# Substitutions in a minibinder against Shewanella FliT

The target was FliT, the flagellar chaperone for FliD, from an unclassified Shewanella. Its site was a largely helical surface of nonpolar and polar side chains, faced by a 76-residue, two-helix minibinder.

Target sequence: MTSQQSALAQVNQDVAATLAALANTPSEDVNSDDLVSKLQELSLQRQNILDVLLADETLTDVSFWQEQWQLTQTFSQGAIEARDHRQSLLHAGRQTTRHINMYQSIDDNR

Starting binder: QKKKKKKSKEEKEEEALDQLISILKQMLKHQKKFMEELLRKAGDGPGDPSLRKILRFKMKIQFEKLQKEVEELKKQ

Predicted structure:
Amino acid sequence: MTSQQSALAQVNQDVAATLAALANTPSEDVNSDDLVSKLQELSLQRQNILDVLLADETLTDVSFWQEQWQLTQTFSQGAIEARDHRQSLLHAGRQTTRHINMYQSIDDNR
Amino acid sequence: QKKKKKKSKEEKEEEALDQLISILKQMLKHQKKFMEELLRKAGDGPGDPSLRKILRFKMKIQFEKLQKEVEELKKQ
């Protein structure tokens, strides 16, 4: 495991934790701005690491790339959920569900 | 809480939400770029043809969904 792969694993954990915090933090708390700024920083770090790893033509492990592909989709869906959660807090229970189909497509535990 | 200010805590939350939407757009654009690069990497490289085929098929389906999501976000 290279140092870039170790950094990616840490960033993936930090992204997941930040998204979870955004989904659970009430809108009245001051930490919202910090969490959003942290997500932005982590997202850019992750993009940069992935770009470096993609340029490595020796890294052809399909399981590794399938995992990163799945995590990327999971994080995007998590950001959508965080956006909807915080918008719901702002609007106090508006019934409108966004067209992103969040709880039907990503939470199909079925 | 100073509810009488025009830029209240509610307006600050709206600004944070806008920033989150901007981050989401950036993440979805990167997801699209990432999938394009993985598809290219899987299409021409050596290695297990069965795994590249599976990866390419899954990525194509998700790429089409992602394009629709990005276009919808641009309208917001």
């Amino acid at each position: 495991m290279t140092s870039q792969q170790s950094a990616l694993a840490q960033v993936n954990q930090d992204v997941a934790a930040t998204l979870a915090a955004l989904a659970n933090t009430p809108s009245e708390d001051v930490n919202s701005d910090d969490l959003v700024s942290k997500l932005q920083e982590l997202s850019l770090q992750r993009q940069n690491i992935l770009d470096v790893l993609l340029a490595d033509e020796t890294l052809t492990d399909v399981s590794f790339w399938q995992e990163q592909w799945q995590l990327t989709q999971t994080f995007s869906q998590g950001a959508i959920e965080a956006r909807d959660h915080r918008q719901s807090l702002l609007h106090a229970g508006r019934q409108t569900t966004r067209h992103i189909n969040m709880y039907q497509s990503i939470d199909d535990n079925r | 809480q100073k509810k009488k200010k025009k830029k209240s805590k509610e307006e600050k939350e709206e600004e944070a939400l806008d920033q989150l939407i901007s981050i989401l757009k950036q993440m979805l654009k990167h997801q699209k770029k990432f999938m394009e690069e993985l598809l290219r990497k899987a299409g021409d490289g050596p290695g297990d043809p069965s795994l590249r085929k599976i990866l390419r098929f899954k990525m194509k389906i998700q790429f089409e969904k992602l394009q629709k999501e990005v276009e919808e976000l641009k309208k917001q």

All structures and binding outcomes were computational predictions of each variant's interface, not measurements. Substitutions were made in the parent sequence, the best predicted binder at the time, and the contact partners named are always FliT's.

## 1. Gln19Tyr + Glu69Asp

Binder Gln19 touched FliT Val36 and hydrogen-bonded to Gln40, while Glu69 had no lasting partner. The variant ranked about the same and was not kept. Tyr19 retained Val36 and bonded to Ser37 instead, apparently an even trade.

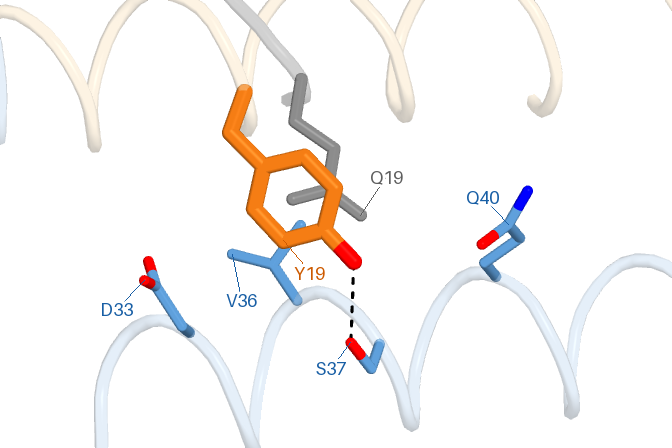
Gln19Tyr near FliT Val36, Ser37 and Gln40, with the old side chain gray, the new orange and the target's residues blue. Here and below, any dashes link polar atoms that lie close in one sampled model; the text follows the consensus of the predictions, so the two can differ.

## 2. Leu38Asp + Lys58Arg

Binder Leu38 rested against FliT Leu54 and Trp65, whereas Lys58 was unengaged. Predicted affinity decreased sharply. The binder could not be placed reliably, probably because a carboxylate is costly to bury against nonpolar side chains.

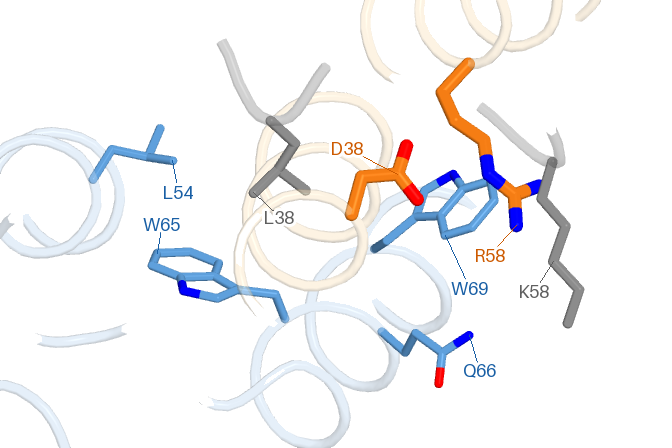
Leu38Asp + Lys58Arg overlaid on the earlier pose, near FliT Leu54 and Trp65.

## 3. Lys9Arg + Lys12Arg

Neither binder lysine contacted FliT consistently. The variant ranked higher and became the parent sequence. Arg9 reached FliT Glu28 and Arg12 formed a salt bridge with Asp33, suggesting that arginine's reach and broad charged group suited this acidic patch.

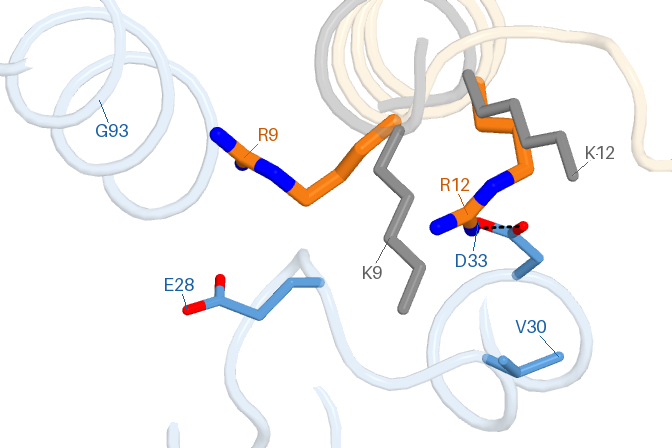
Lys9Arg + Lys12Arg beside FliT Glu28, Val30 and Asp33.

## 4. Lys41Met + Gln62Tyr

Binder Lys41 hydrogen-bonded to the backbone of FliT Leu54 and Asp56, and Gln62 to Trp69. This was a much poorer predicted binder. Met41 lay against Thr60, Val62 and Trp65, and Tyr62 against Trp69 and Gln73. The new packing may not have repaid the lost hydrogen bonds.

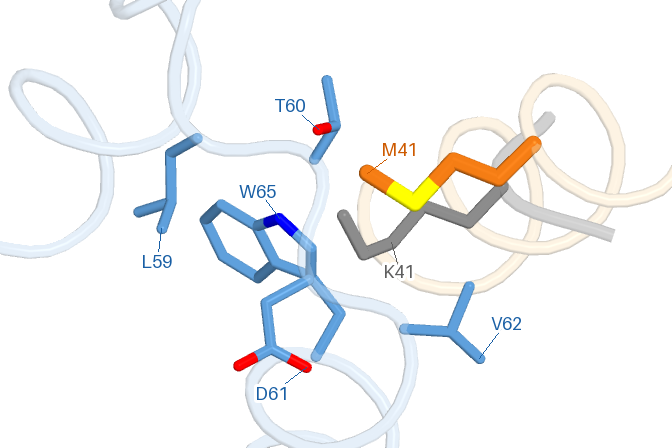
Lys41Met near FliT Thr60, Val62 and Trp65, with the old binder overlaid on the new pose.

## 5. Glu13Leu + Gln31Leu

Binder Glu13 hydrogen-bonded to FliT Ser27 and touched Leu90; Gln31 bonded to Gln73 and touched Trp69 and Thr72. The variant ranked lower. It docked differently, with Leu13 on Asp33 and Val36 and Leu31 on Trp65, Gln68 and Trp69. Losing directional bonds may have let the helix shift.

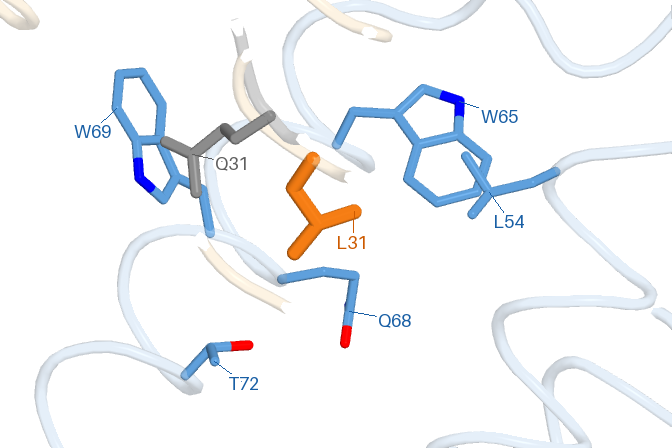
Gln31Leu near FliT Trp65, Gln68 and Trp69, with the old binder superimposed on the new pose.

## 6. Leu24Phe + Leu73Asn

Binder Leu24 sat against FliT Ser76, Ala79 and Ile80, and Leu73 against Ile80 and Arg83. Predicted affinity decreased. In an altered pose, Phe24 moved toward Thr72 and Phe75, and Asn73 bonded to Gln40. The ring may have been too bulky, or Leu73's packing may have been missed.

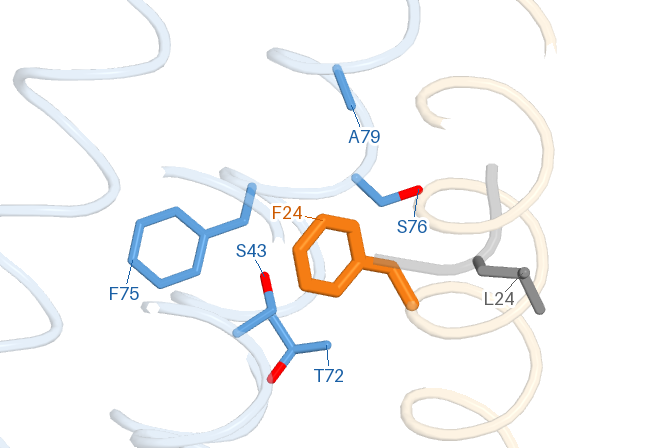
Leu24Phe near FliT Thr72, Phe75 and Ala79, with the old binder overlaid on the new pose.

## 7. Leu17Phe + Ile23Leu

Binder Leu17 lay along FliT Arg83, Arg86 and Gln87, and Ile23 along Leu39 and Gln40. The variant ranked far worse. Both positions kept their partners and Phe17 added Leu90, but binder Gln19, Ile21 and Leu24 lost contacts. Altered shape may have disturbed these neighbors, though the contacts hardly explain so large a drop.

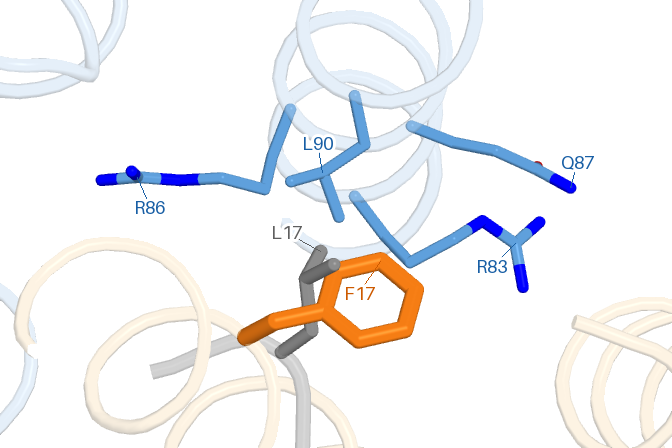
Leu17Phe among FliT Arg83, Arg86, Gln87 and Leu90.

## 8. Gln19Ile + Glu37Lys

Binder Gln19 contacted FliT Val36 and Gln40, and Glu37 touched Leu54. A better predicted binder resulted, and both substitutions were kept. Ile19 packed against Val36 and Gln40, Lys37 met Trp65, and binder Ala16, Leu20 and Ile23 picked up new partners. Closer packing plausibly outweighed the loss of polar contacts, including Lys41's bond to the Leu54 backbone.

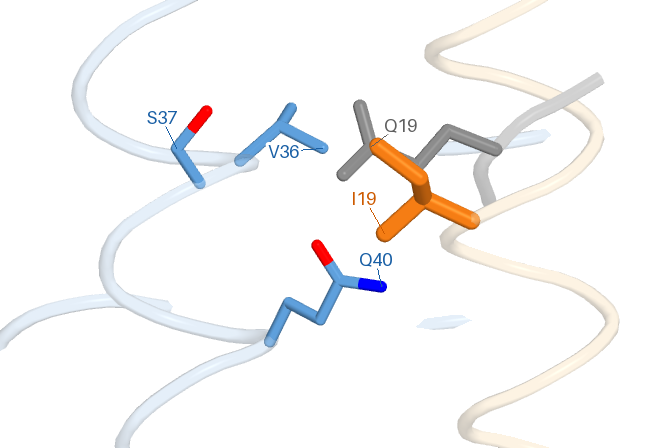
Gln19Ile beside FliT Val36, Ser37 and Gln40.

## 9. Leu20Asp + Lys41Leu

Binder Leu20 touched FliT Ala82 and Arg83, and Lys41 now touched Val62. The variant was expected to be a weaker binder. Asp20 formed a salt bridge with Arg86, and Leu41 added Thr60. The bridge probably failed to offset stripping water from aspartate.

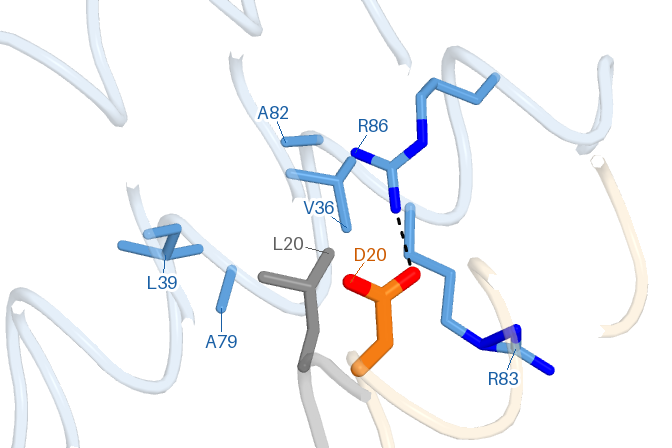
Leu20Asp near FliT Ala82, Arg83 and Arg86.

## 10. Ile19Gln + Gln62His

Binder Ile19 covered FliT Val36 and Gln40, while Gln62 hydrogen-bonded to Trp69. This pair ranked worse. Gln19 bonded to Ser37 and Gln40, and His62 touched Trp69 and Gln73 without the hydrogen bond. Either that loss or the renewed polarity at position 19 could have been responsible.

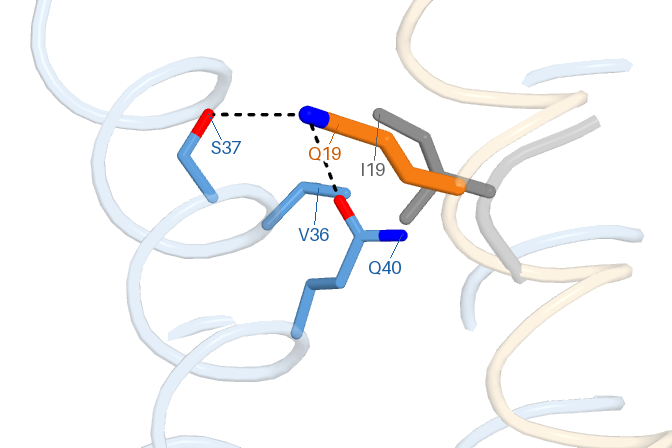
Ile19Gln beside FliT Val36, Ser37 and Gln40.

## 11. Glu13Leu + Leu17Ile + Gln26Ile + Lys41Leu

Binder Glu13 paired with FliT Arg86 but sat near the like-charged Asp33. Leu17 touched Arg83 and Gln87, Gln26 bonded to Gln47, and Lys41 touched Val62. Predicted affinity increased, making this the parent sequence.

Leu13 nestled against Arg86, Leu89 and Leu90, Ile17 against Arg86 and Gln87, Ile26 against Gln47, and Leu41 against Thr60 and Val62. Less repulsion and more nonpolar packing probably helped, though no substitution was isolated. Glu13Leu and Lys41Leu had each appeared in a lower-ranked variant, so their companions or context likely mattered.

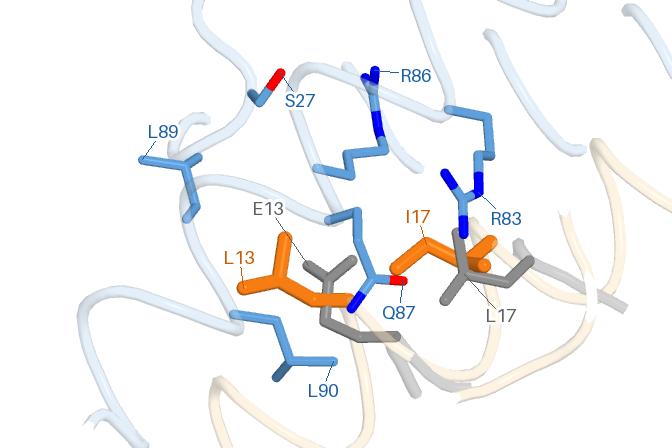
Glu13Leu + Leu17Ile near FliT Arg86, Gln87, Leu89 and Leu90.

## 12. Arg12Met + Ile19Phe + Leu66Gln + Glu69Leu

Binder Arg12 paired with FliT Asp33, Ile19 touched Val36 and Gln40, Leu66 touched Ser76, and Glu69 bonded to Gln77. The variant ranked lower. Met12 only grazed Asp33, Phe19 kept just Val36, Gln66 bonded to Ser76, and Leu69 touched only Ile80. The missing salt bridge was one plausible cause.

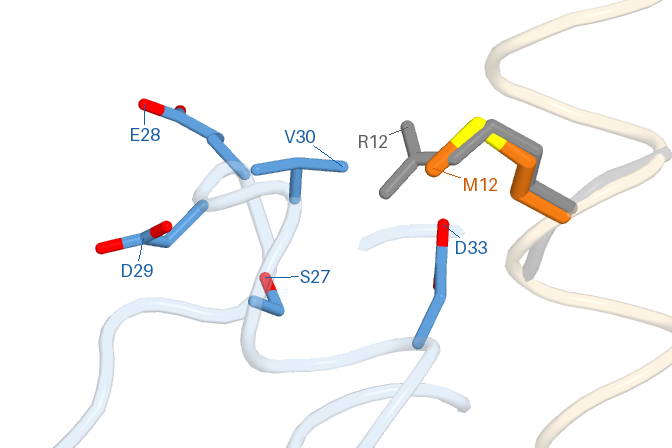
Arg12Met near FliT Val30 and Asp33.

## 13. Lys2Ser + Phe34Leu

Binder Lys2 had no regular partner, while Phe34 spanned FliT Leu50, Leu54, Trp65, Gln68 and Trp69. Predicted affinity was essentially unchanged, and the parent sequence stayed. Leu34 lost both leucines but held the rest, which apparently sufficed.

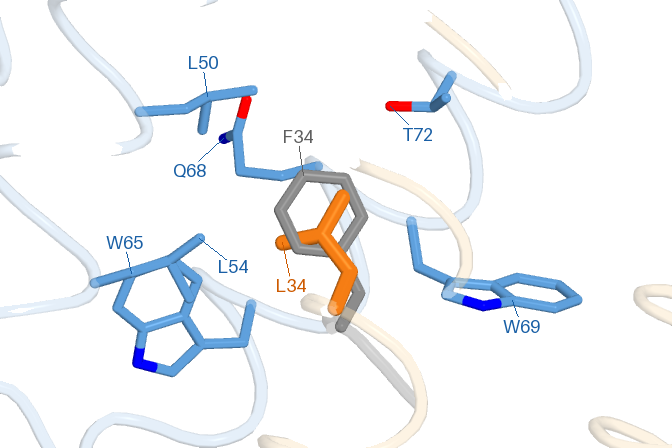
Phe34Leu among FliT Leu50, Leu54, Trp65 and Trp69.

## 14. Leu13Val + Met27Ser + Met35Ile + Gln62Asp

Binder Leu13 touched FliT Arg86, Leu89 and Leu90; Met27 touched Thr72, Phe75 and Ser76; Met35 and Gln62 met Trp69. This was a poorer predicted binder. Val13 lost Leu89, Ser27 only bonded to Ser76, Ile35 scarcely reached Trp69, and Asp62 lacked the hydrogen bond. The shorter side chains probably underfilled the interface.

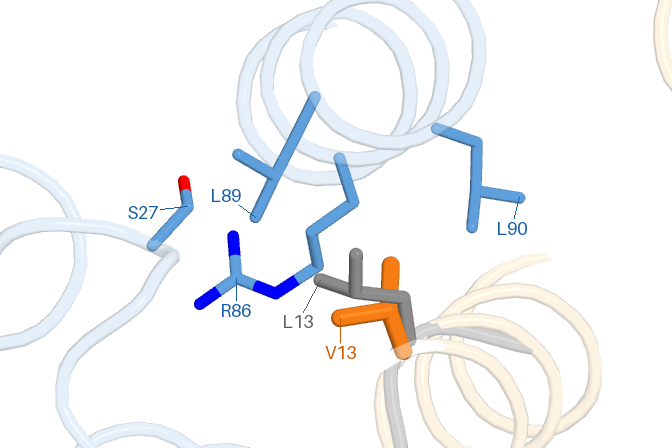
Leu13Val near FliT Arg86, Leu89 and Leu90.

## 15. Ile23Val + Met27Phe

Binder Ile23 contacted FliT Leu39, Gln40 and Ser43, and Met27 contacted Thr72, Phe75 and Ser76. The variant ranked about level and was set aside. Both replacements kept those partners, suggesting some latitude in nonpolar size, at least in combination.

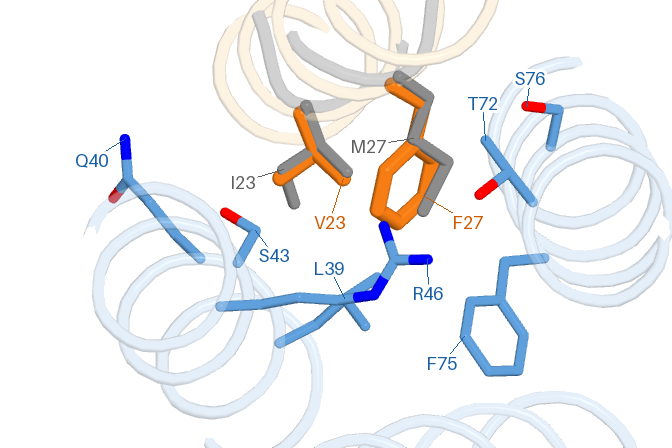
Ile23Val + Met27Phe near FliT Leu39, Ser43 and Phe75.

## 16. Leu13Val + Ile17Phe + Met27Leu + Lys29Ile

Binder Leu13 and Ile17 adjoined FliT Arg86, and Met27 adjoined Phe75. Lys29 hydrogen-bonded to Gln47 and paired with Asp51. Predicted affinity decreased. Val13, Phe17 and Leu27 retained their partners, but Ile29 disengaged and binder Arg9 lost its bridge to Glu28. The lost charge pairs may explain the decline.

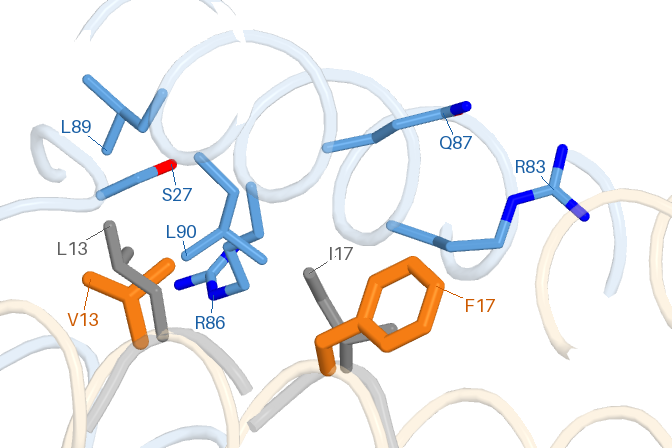
Leu13Val + Ile17Phe near FliT Arg83, Arg86 and Leu90.

## 17. Arg12Asp + Met27Tyr + Gln31Pro + Glu69Ala

Binder Arg12 paired with FliT Asp33, Met27 touched Phe75, Gln31 bonded to Gln73 and the Trp69 backbone, and Glu69 bonded to Gln77. The variant was expected to be a far weaker binder. Its pose changed, and of the new residues only Ala69 held contact, around Ile80. Proline probably disrupted the helix, and Asp12 may have been repelled by the acidic patch.

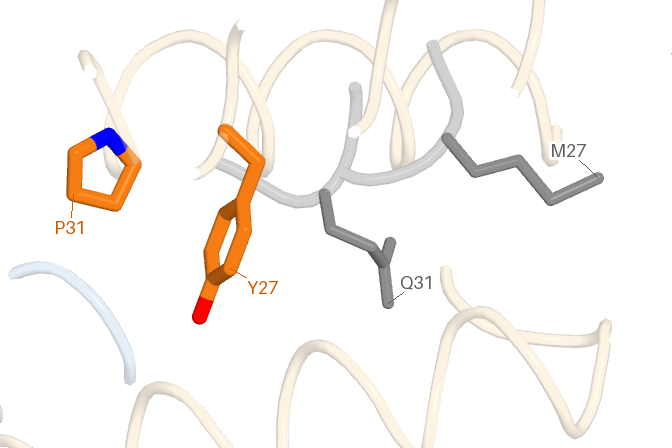
Met27Tyr + Gln31Pro, with the old binder overlaid on the new pose and no FliT residue close enough to draw.

## 18. Met59Leu + Gln62Glu

Binder Met59 leaned on FliT Trp69, and Gln62 hydrogen-bonded to it. The ranking barely moved, so the parent sequence remained. Both new residues packed against Trp69, suggesting that the hydrogen bond itself was dispensable here.

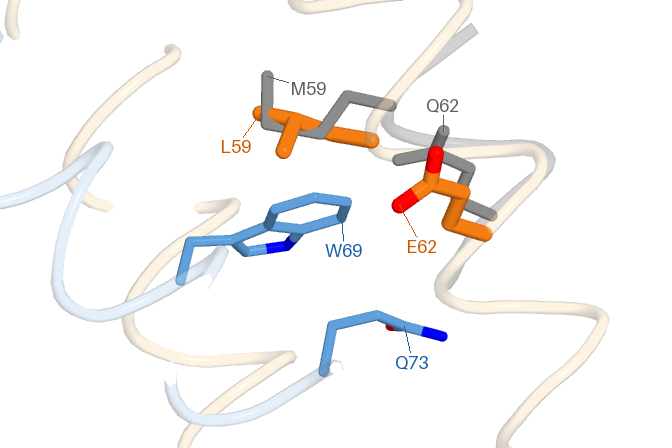
Met59Leu + Gln62Glu beside FliT Trp69 and Gln73.

## Final design

Variant 11 was the best overall and ranked far higher than the start, with a confidently predicted interface. It carried Lys9Arg + Lys12Arg + Glu13Leu + Leu17Ile + Gln19Ile + Gln26Ile + Glu37Lys + Lys41Leu.

Final binder: QKKKKKKSREERLEEAIDILISILKIMLKHQKKFMEKLLRLAGDGPGDPSLRKILRFKMKIQFEKLQKEVEELKKQ

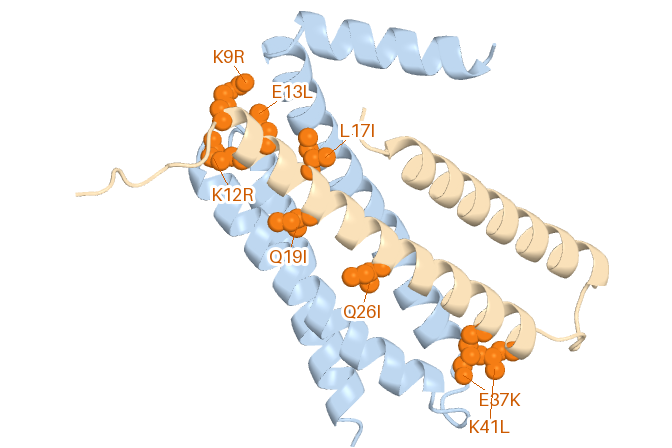
The final complex, with FliT pale blue, the binder pale orange and side chains changed from the start as orange spheres.

## What FliT wanted from a binder

The predictions favored a long nonpolar face on the binder's first helix: Leu13, Ile17, Ile19, Leu20, Ile23, Leu24 and Met27, followed by Phe34, Met35 and Leu38 around FliT Trp65 and Trp69. They also favored positive binder residues opposite target acids, with Arg9 at Glu28, Arg12 at Asp33 and Lys29 at Asp51. Binder Gln31 supplied hydrogen bonds, and the second helix added support at FliT Trp69 and Ile80. Leu34, Val23 with Phe27, and Leu59 with Glu62 were tolerated in the binder.

The predictions disfavored aspartate at binder positions 20 and 38, phenylalanine at 17 and 24, valine at 13, rings at 62, and replacing Arg12, Lys29 or Gln31. Each of these came with other substitutions, so their individual costs remain inferences.